Biochemist: A histidine sits beside an arginine in a surface loop of our target, bacterial SsrA-binding protein. The target sequence is: MVGRALEPSIQSISKNRKAHMRFTVLEAFEAGIVLKGFEVKSLRDGKVSLEEGVVRIDRGEAFLMNVHIPPYKHISHNVEYEPTRTRKLLMHREQINKISAQAQAKGLALFPLELYFKNGRAKVAVGMGKGKKAQDQREDIKKRDAEREIRRI

The starting design, a 75-residue minibinder, is: MLTLEEIFEAQDMLNEVFEDPDSPEKIEEVKEFLREKGADPKFIKMLDDPELRKNGGEIYKALDDAADEYLKENQ

Here is the predicted structure of the unmutated complex.
């Protein structure tokens, strides 16, 4: 097969493991993400959680919010860094406009599904989907009721 | 034509522009780098459009496409 150094390489950093429990994912798309250089280094350590992450579109720009990226070997005492700072997502303008219109029209949520390196560049898989709260609550109630029945011995 | 390393360096420089989009010095640095490396003029034209600089995604994704094409050609 082909030379390994020249093939596209994809390395997962973090997956949003609760996304499919919280949402019915209807569509997903890849975005770039604006990161500080030390954030890129921190991502290679794989200590990022996407569970609380939210994607918001504001005035034609897409943003990733509530994602914690820990500081990488914080040796500079004068550097102020907010690990949950809002970060800009990089997508075609036409795609941002289409996603915004669809999400508003259908009441859909936007959220991160996965953070990964593609050819050494950080990317975010952005999901668009519908909430599952009522379904999940009914399933949780059914499980709890079944456990109570068993324990009644 | 840009090599893979030159494409990635341009994207790194653009991250600094996207952090501070009102920096004409950083914008001009990216343009000069692209000219020096013989990049497709379309990238420089994108940097001259304030709306494309403000969003940033068009030029970044265009560079992603160039990287993908480079990898195909160098299999």
């Amino acid at each position: 097969m082909v030379g390994r150094a020249l093939e596209p390489s994809i390395q997962s950093i973090s997956k949003n493991r609760k996304a499919h429990m919280r949402f019915t994912v209807l569509e997903a798309f890849e975005a770039g993400i604006v990161l500080k250089g030390f954030e890129v280094k921190s991502l290679r350590d794989g200590k990022v959680s996407l569970e609380e992450g939210v994607v918001r579109i504001d005035r034609g720009e897409a943003f990733l919010m509530n994602v914690h990226i820990p500081p990488y070997k914080h040796i500079s005492h004068n550097v102020e860094y907010e690990p949950t700072r809002t970060r800009k997502l990089l997508m075609h303008r036409e795609q941002i406009n289409k996603i915004s219109a669809q999400a508003q029209a259908k009441g859909l949520a936007l959220f991160p599904l996965e953070l990964y390196f593609k050819n050494g560049r950080a990317k975010v898989a952005v999901g668009m989907g519908k909430g599952k709260k009522a379904q999940d609550q009914r399933e949780d109630i059914k499980k709890r009721d079944a456990e109570r029945e068993i324990r009644r011995i | 034509m840009l090599t893979l390393e030159e494409i990635f360096e341009a994207q790194d420089m653009l991250n600094e522009v996207f952090e501070d989009p009102d920096s004409p010095e950083k914008i001009e640095e990216v343009k000069e780098f692209l000219r020096e490396k013989g990049a497709d003029p379309k990238f420089i034209k994108m940097l001259d459009d304030p709306e494309l600089r403000k969003n940033g995604g068009e030029i970044y994704k265009a560079l992603d496409d160039a990287a993908d094409e480079y990898l195909k050609e160098n299999q």

Structural biologist: The binder meets that loop and the neighbouring strands through its first, fourth and fifth helices. All structures and binding effects here are computed, and would need experiments to confirm them.

Biochemist: Does Y60R weaken predicted binding?

Structural biologist: Yes, greatly. In the binder's fifth helix, Tyr60 rests against target Leu90, while the arginine design has no reliable placement. A flexible, charged side chain is probably a poor substitute for a ring on this hydrophobic spot.

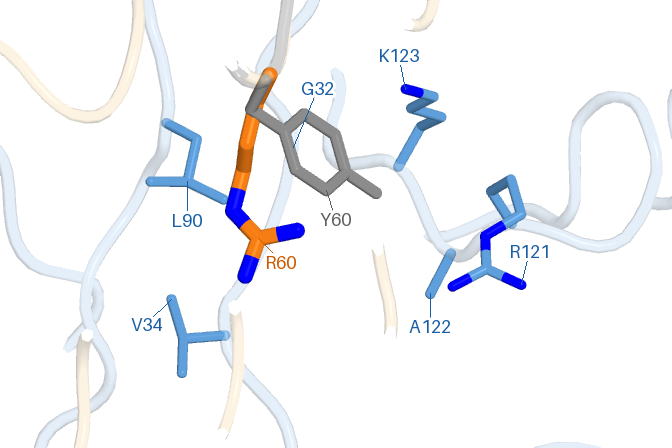
Y60R is overlaid on the earlier pose near target Val34, Leu90 and Lys123, with the old side chain gray, the new one orange and target residues blue. These views use one predicted model apiece and draw its polar contacts as dashes; the description keeps to bonds found in a majority of the models.

Biochemist: What's the predicted effect of G57I on binding?

Structural biologist: Strongly negative. Binder Gly57, in the same helix, grazes target Leu90 and Met91. With isoleucine, no convincing complex forms, which suggests there is too little room for a branched side chain.

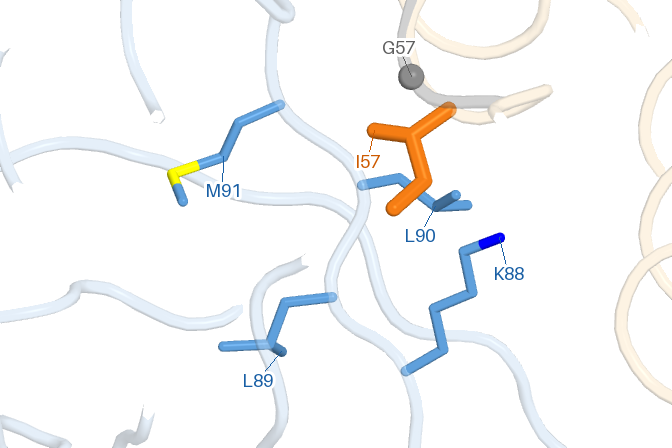
G57I is overlaid on the earlier pose beside target Leu90 and Met91.

Biochemist: Tell me if S23N compromises binding.

Structural biologist: It doesn't; predicted binding strengthens, and this becomes the current lead. Neither residue in this binder loop touches the target steadily, and binder Asn55 loses its backbone hydrogen bond to target Lys88. The contacts don't explain the gain.

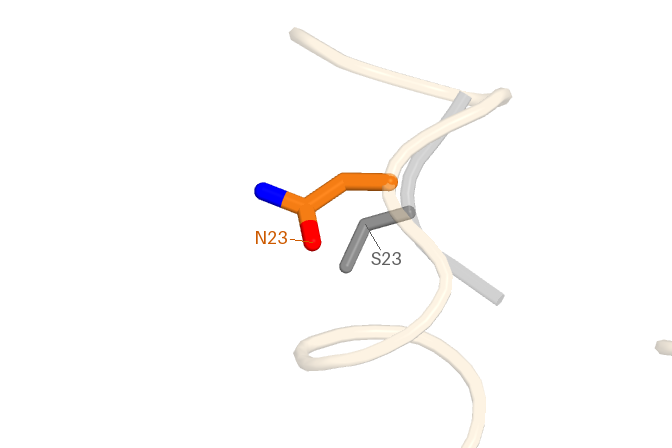
S23N is shown with no target residue close enough to draw.

Biochemist: Would N55D be considered an affinity-maturing replacement?

Structural biologist: No, it erodes predicted affinity. In the binder's fourth helix, Asn55 brushes target residues including Met91, Arg93 and Ile96. Aspartate restores the backbone bond to target Lys88, and binder Gln11 gains a hydrogen bond to target Arg121, so added bonds alone are a poor guide.

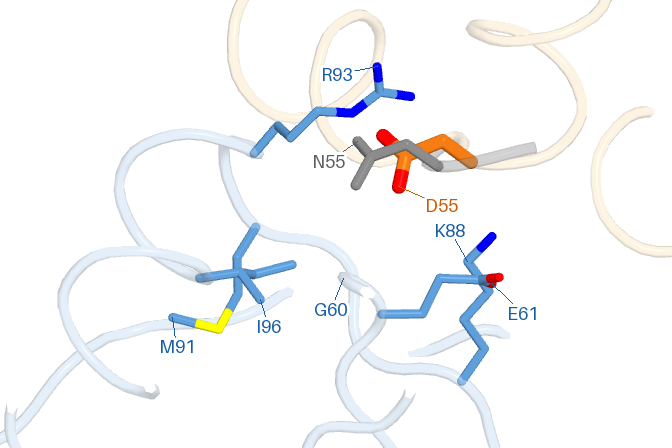
N55D is shown among target Glu61, Lys88, Met91 and Arg93.

Biochemist: Does D64W weaken binding?

Structural biologist: Yes, the predicted loss is large. Asp64, in the binder's fifth helix, forms a salt bridge with target Lys123, whereas the tryptophan design cannot be placed reliably. Lost charge and added bulk could both contribute.

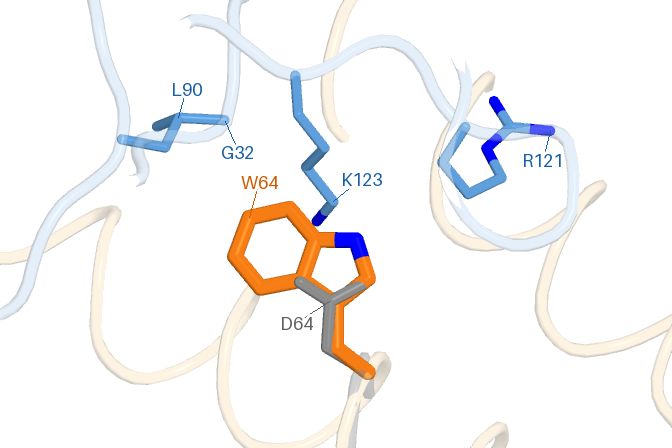
D64W is overlaid on the earlier pose near target Arg121 and Lys123.

Biochemist: What's the effect of F8Y with F18G?

Structural biologist: Very negative in the prediction, with no dependable binding arrangement. In the binder's first helix, Phe8 lies against target Asn119 and Arg121, and Phe18 covers target Val34 and Leu90. Glycine removes that hydrophobic cover and may loosen the helix, though the pair doesn't separate the two effects.

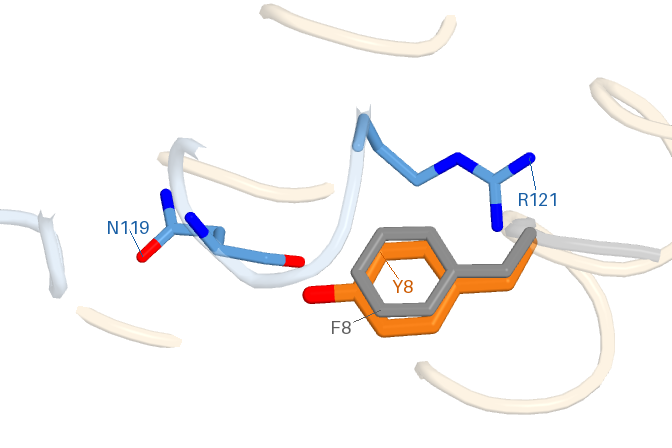
F8Y is overlaid on the earlier pose beside target Asn119 and Arg121.

Biochemist: Tell me if N15L compromises binding.

Structural biologist: Yes, modelled binding suffers. Either residue in this first-helix position touches target Val34. Binder Lys61 gains contact with target Leu90, and binder Asp65 bonds to target His92, but binder Glu19 loses its contact with target Val34 and its salt bridge to target Arg85. Those losses may outweigh the gains.

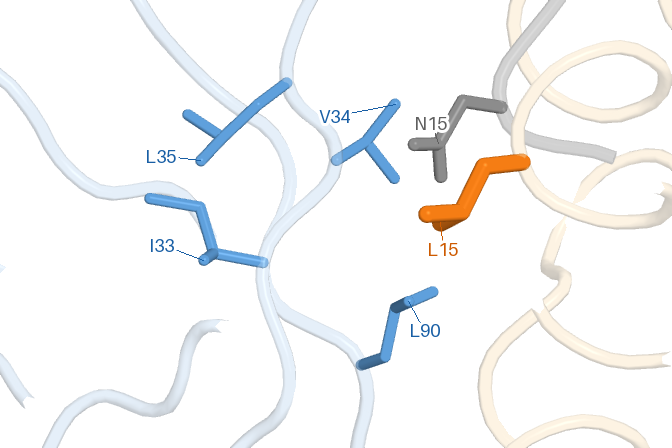
N15L is shown near target Val34, Leu35 and Leu90.

Biochemist: Would F8Y with E58Q mature affinity?

Structural biologist: No, expected affinity falls. Binder Tyr8 stays against target Arg121 and hydrogen-bonds to the backbone of target Asn119. In the fifth helix, binder Glu58 hydrogen-bonds to target His92 and the Arg93 backbone, while glutamine only leans on the histidine. Losing those bonds may be costly despite a new salt bridge from binder Glu51 to target Arg93, but neither replacement is isolated.

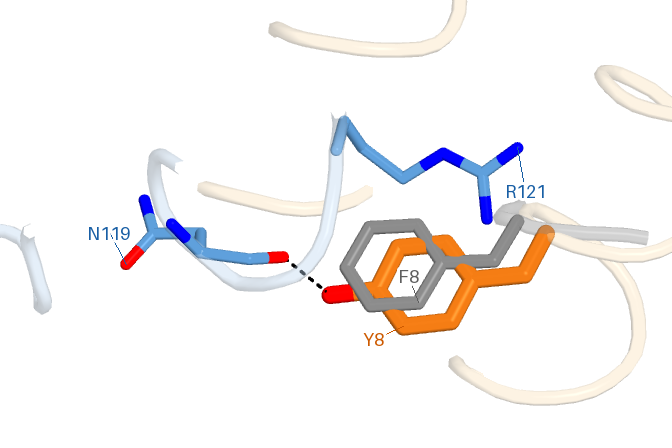
F8Y is shown beside target Asn119 and Arg121.

Biochemist: Does N15H weaken binding?

Structural biologist: No, predicted binding looks about the same, so the current lead stays. Histidine keeps asparagine's contact with target Val34 and adds a hydrogen bond to the backbone of target Leu35. A polar group may suit this spot better than leucine because backbone is within reach.

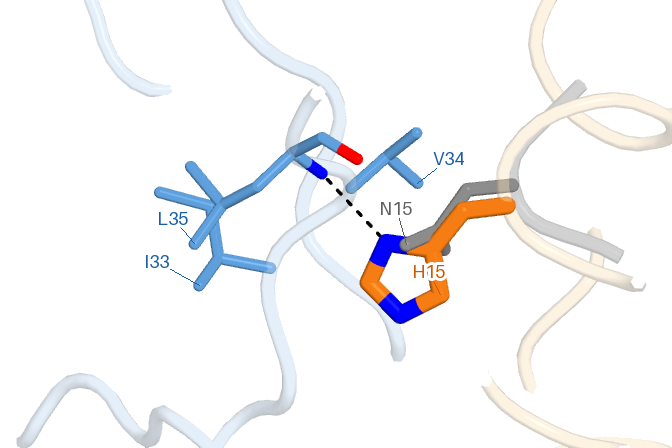
N15H is shown beside target Ile33, Val34 and Leu35.

Biochemist: What's the predicted effect of N55L?

Structural biologist: Negative. Where asparagine makes only glancing contacts, leucine presses against target Glu61 and Arg93, and makes a backbone hydrogen bond with target Lys88. These charged neighbours may favor a neutral polar residue over either leucine or aspartate.

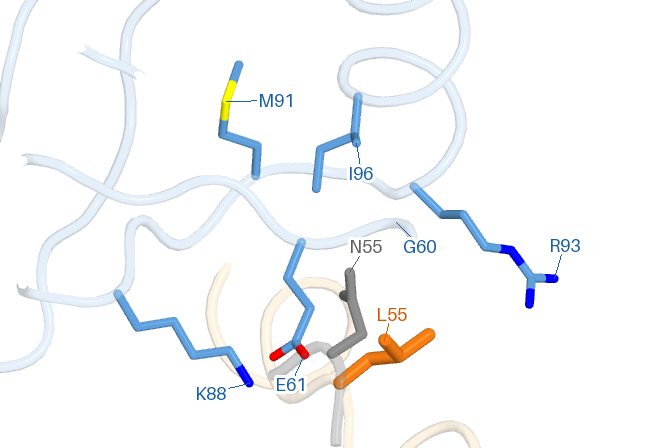
N55L is shown among target Glu61, Lys88 and Arg93.

Biochemist: Tell me if F18D compromises binding.

Structural biologist: Yes, severely in the prediction, leaving the binder without a settled position. The ring of binder Phe18 covers target Val34 and Leu90. A carboxylate there would have to shed water against hydrocarbon, so, as with glycine, lost hydrophobic packing is a likely cause.

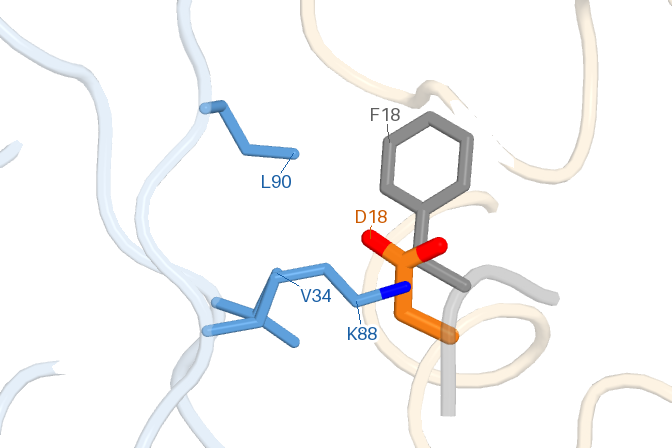
F18D is overlaid on the earlier pose near target Val34, Lys88 and Leu90.

Biochemist: Would N15L with N55D count as affinity-maturing?

Structural biologist: No, computed affinity drops, as it does with each alone. Binder Leu15 still touches target Val34, and binder Asp55 only skims the target. Binder Lys61 gains contact with target Leu90 and a salt bridge to target Glu30, and binder Asp68 pairs with target Lys118, but these apparently don't compensate.

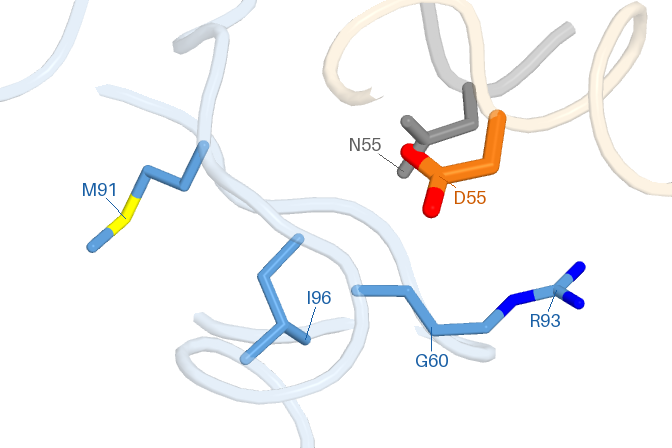
N55D is shown near target Gly60, Met91 and Arg93.

Biochemist: Does E58Q with D64N weaken binding?

Structural biologist: Yes, predicted binding falls sharply, and no trustworthy complex emerges. Binder Glu58 bonds to target His92 and Arg93, and binder Asp64 pairs with target Lys123. The amides preserve size while removing charge, suggesting that at least one of these charges matters.

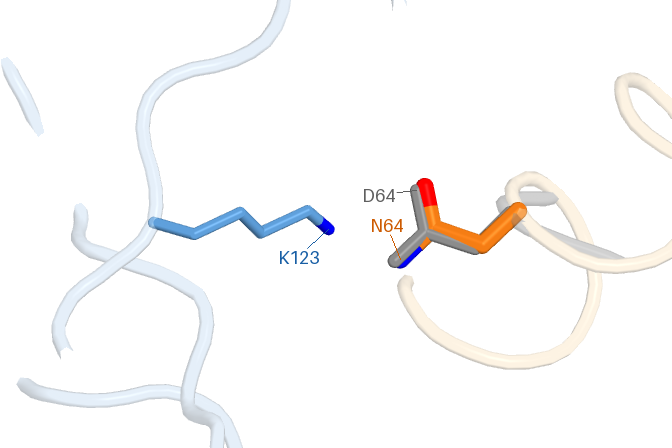
D64N is overlaid on the earlier pose beside target Lys123.

Biochemist: What's the predicted effect of E58D?

Structural biologist: Positive, and it joins S23N in the current lead. Aspartate keeps the hydrogen bonds to target His92 and the Arg93 backbone, and trades packing against the histidine for a salt bridge with that arginine. Binder Leu52 and Asn55 also settle against target Arg93. The shorter acid seems to fit this loop more closely.

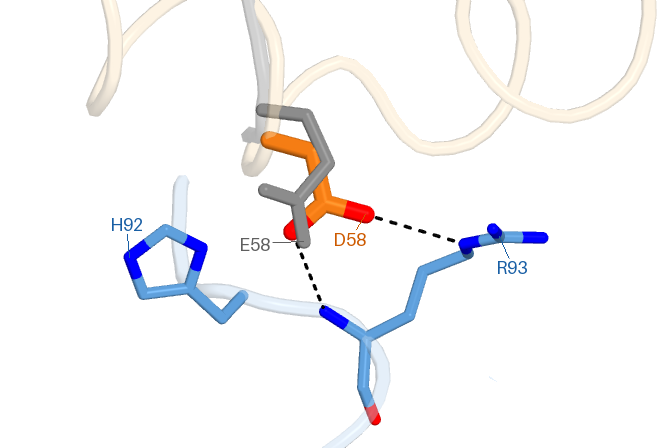
E58D is shown beside target His92 and Arg93.

Biochemist: Tell me if D58W compromises binding.

Structural biologist: Yes, modelled binding is far weaker, with no reliable placement. Tryptophan cannot reproduce aspartate's charged grip on the target's His92 and Arg93 loop, and it is probably too bulky as well.

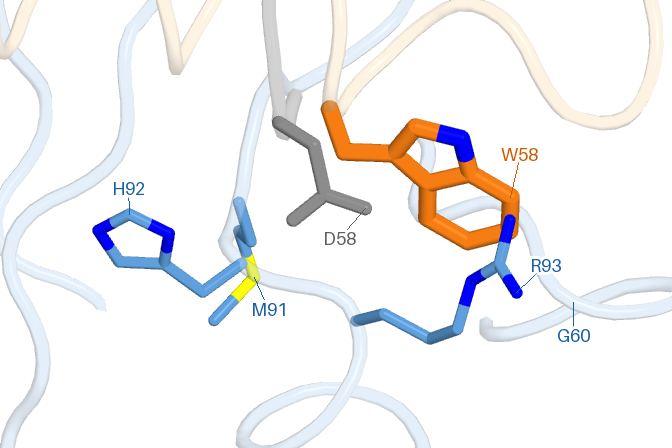
D58W is shown near target Met91, His92 and Arg93.

Biochemist: Would T3S with D12I mature affinity?

Structural biologist: No, predicted affinity stays roughly flat, and neither is kept. Binder position 3, in a loop, has no lasting target contact either way. In the first helix, isoleucine gives up binder Asp12's salt bridge to target Arg121. That bridge may be dispensable, or offset by shifts elsewhere, including new hydrogen bonds from binder Asn15 and Tyr60 to target Leu35 and Lys123, respectively.

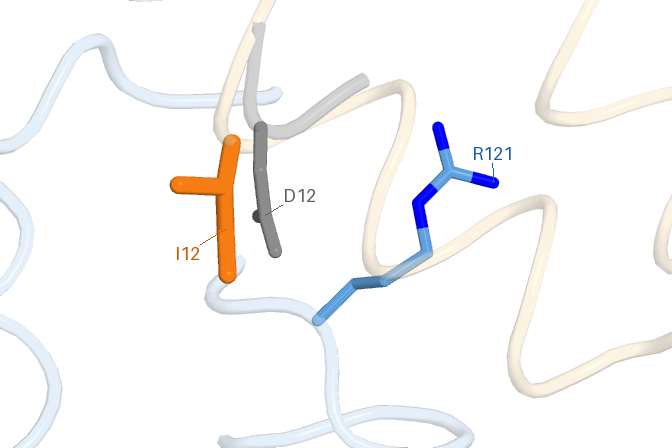
D12I is shown beside target Arg121.

Biochemist: Does E19D with N55D weaken binding?

Structural biologist: Yes, by a large predicted margin. In the first helix, binder Glu19 touches target Val34 and pairs with target Arg85; aspartate loses that bridge, presumably for lack of reach. Binder Asp55 gains a salt bridge to target Arg93, while binder Asp58 loses its own and binder Leu52 loses contact there. The acids may compete, but either replacement could drive the loss.

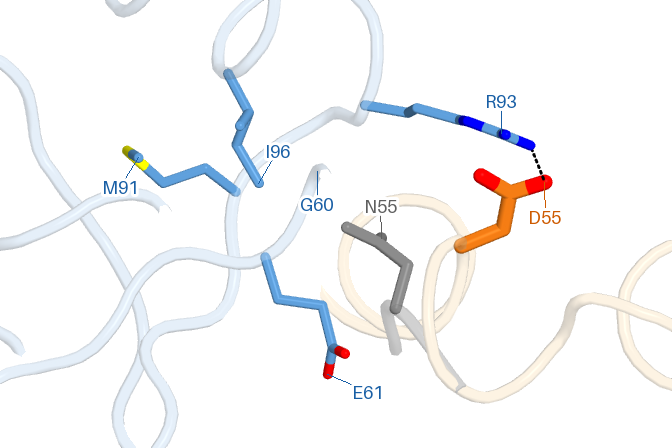
N55D is shown among target Glu61, Met91 and Arg93.

Biochemist: What's the expected effect of L71W?

Structural biologist: Negative. Near the end of the fifth helix, binder Leu71 meets target Leu6, whereas tryptophan lies against target Asn119. Exchanging a hydrophobic partner for a polar one may serve the large ring poorly.

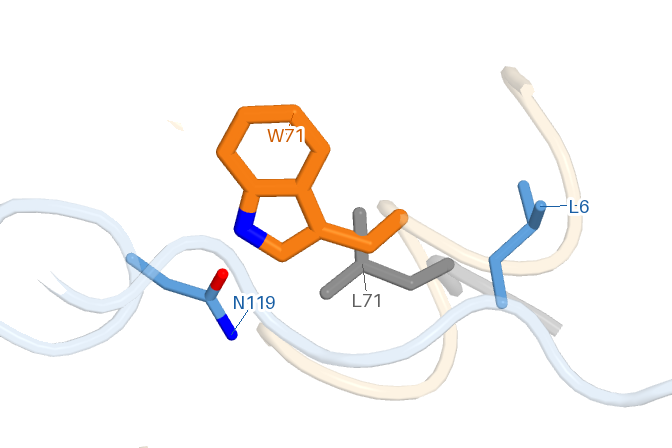
L71W is shown with target Leu6 and Asn119.

Biochemist: Tell me if Q11E with A67V compromises binding.

Structural biologist: It doesn't; predicted binding strengthens, and both enter the current lead. In the first helix, binder Gln11 hardly reaches target Arg121, but glutamate lies against it and forms a salt bridge as binder Asp12 loses its own. In the fifth helix, binder Val67 reaches target Asn119, where alanine has no steady contact. Binder Asn15 also bonds to the backbone of target Leu35. Charge pairing and added packing may both help, but their shares are unknown.

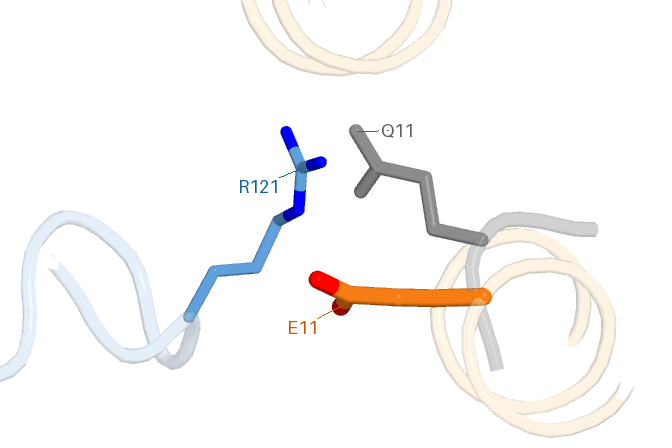
Q11E is shown beside target Arg121.

Biochemist: Which design comes out best overall?

Structural biologist: The one carrying Q11E, S23N, E58D and A67V, which is predicted to bind far better than the start and has a confidently modelled interface. Its sequence is: MLTLEEIFEAEDMLNEVFEDPDNPEKIEEVKEFLREKGADPKFIKMLDDPELRKNGGDIYKALDDAVDEYLKENQ

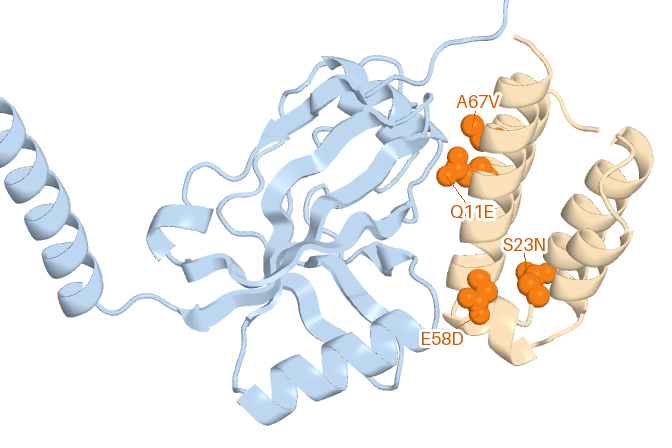
The whole final complex shows the target in pale blue, the binder in pale orange and the side chains that differ from the start as orange spheres.

Biochemist: What does this target want from a binder?

Structural biologist: The predictions favor a hydrophobic centre bordered by well-placed acids. Binder Phe18 and Tyr60 supply aromatic rings over the target's Val34 and Leu90 patch, and binder Gly57 appears to need its small size. Around them, the favored acids are a short Asp58 for target His92 and Arg93, and Asp64 for target Lys123 and Arg121. Binder Glu19 facing target Arg85, Glu11 facing target Arg121 and Val67 against target Asn119 also look useful, though their replacements come only in pairs.

The predictions also prefer neutral polar residues at binder positions 15 and 55, leucine over tryptophan at 71 and, for unclear reasons, asparagine at 23. They argue against putting charge in place of the central rings, neutralizing the acids at 58 and 64 together, or adding bulk at 57, 58 or 64.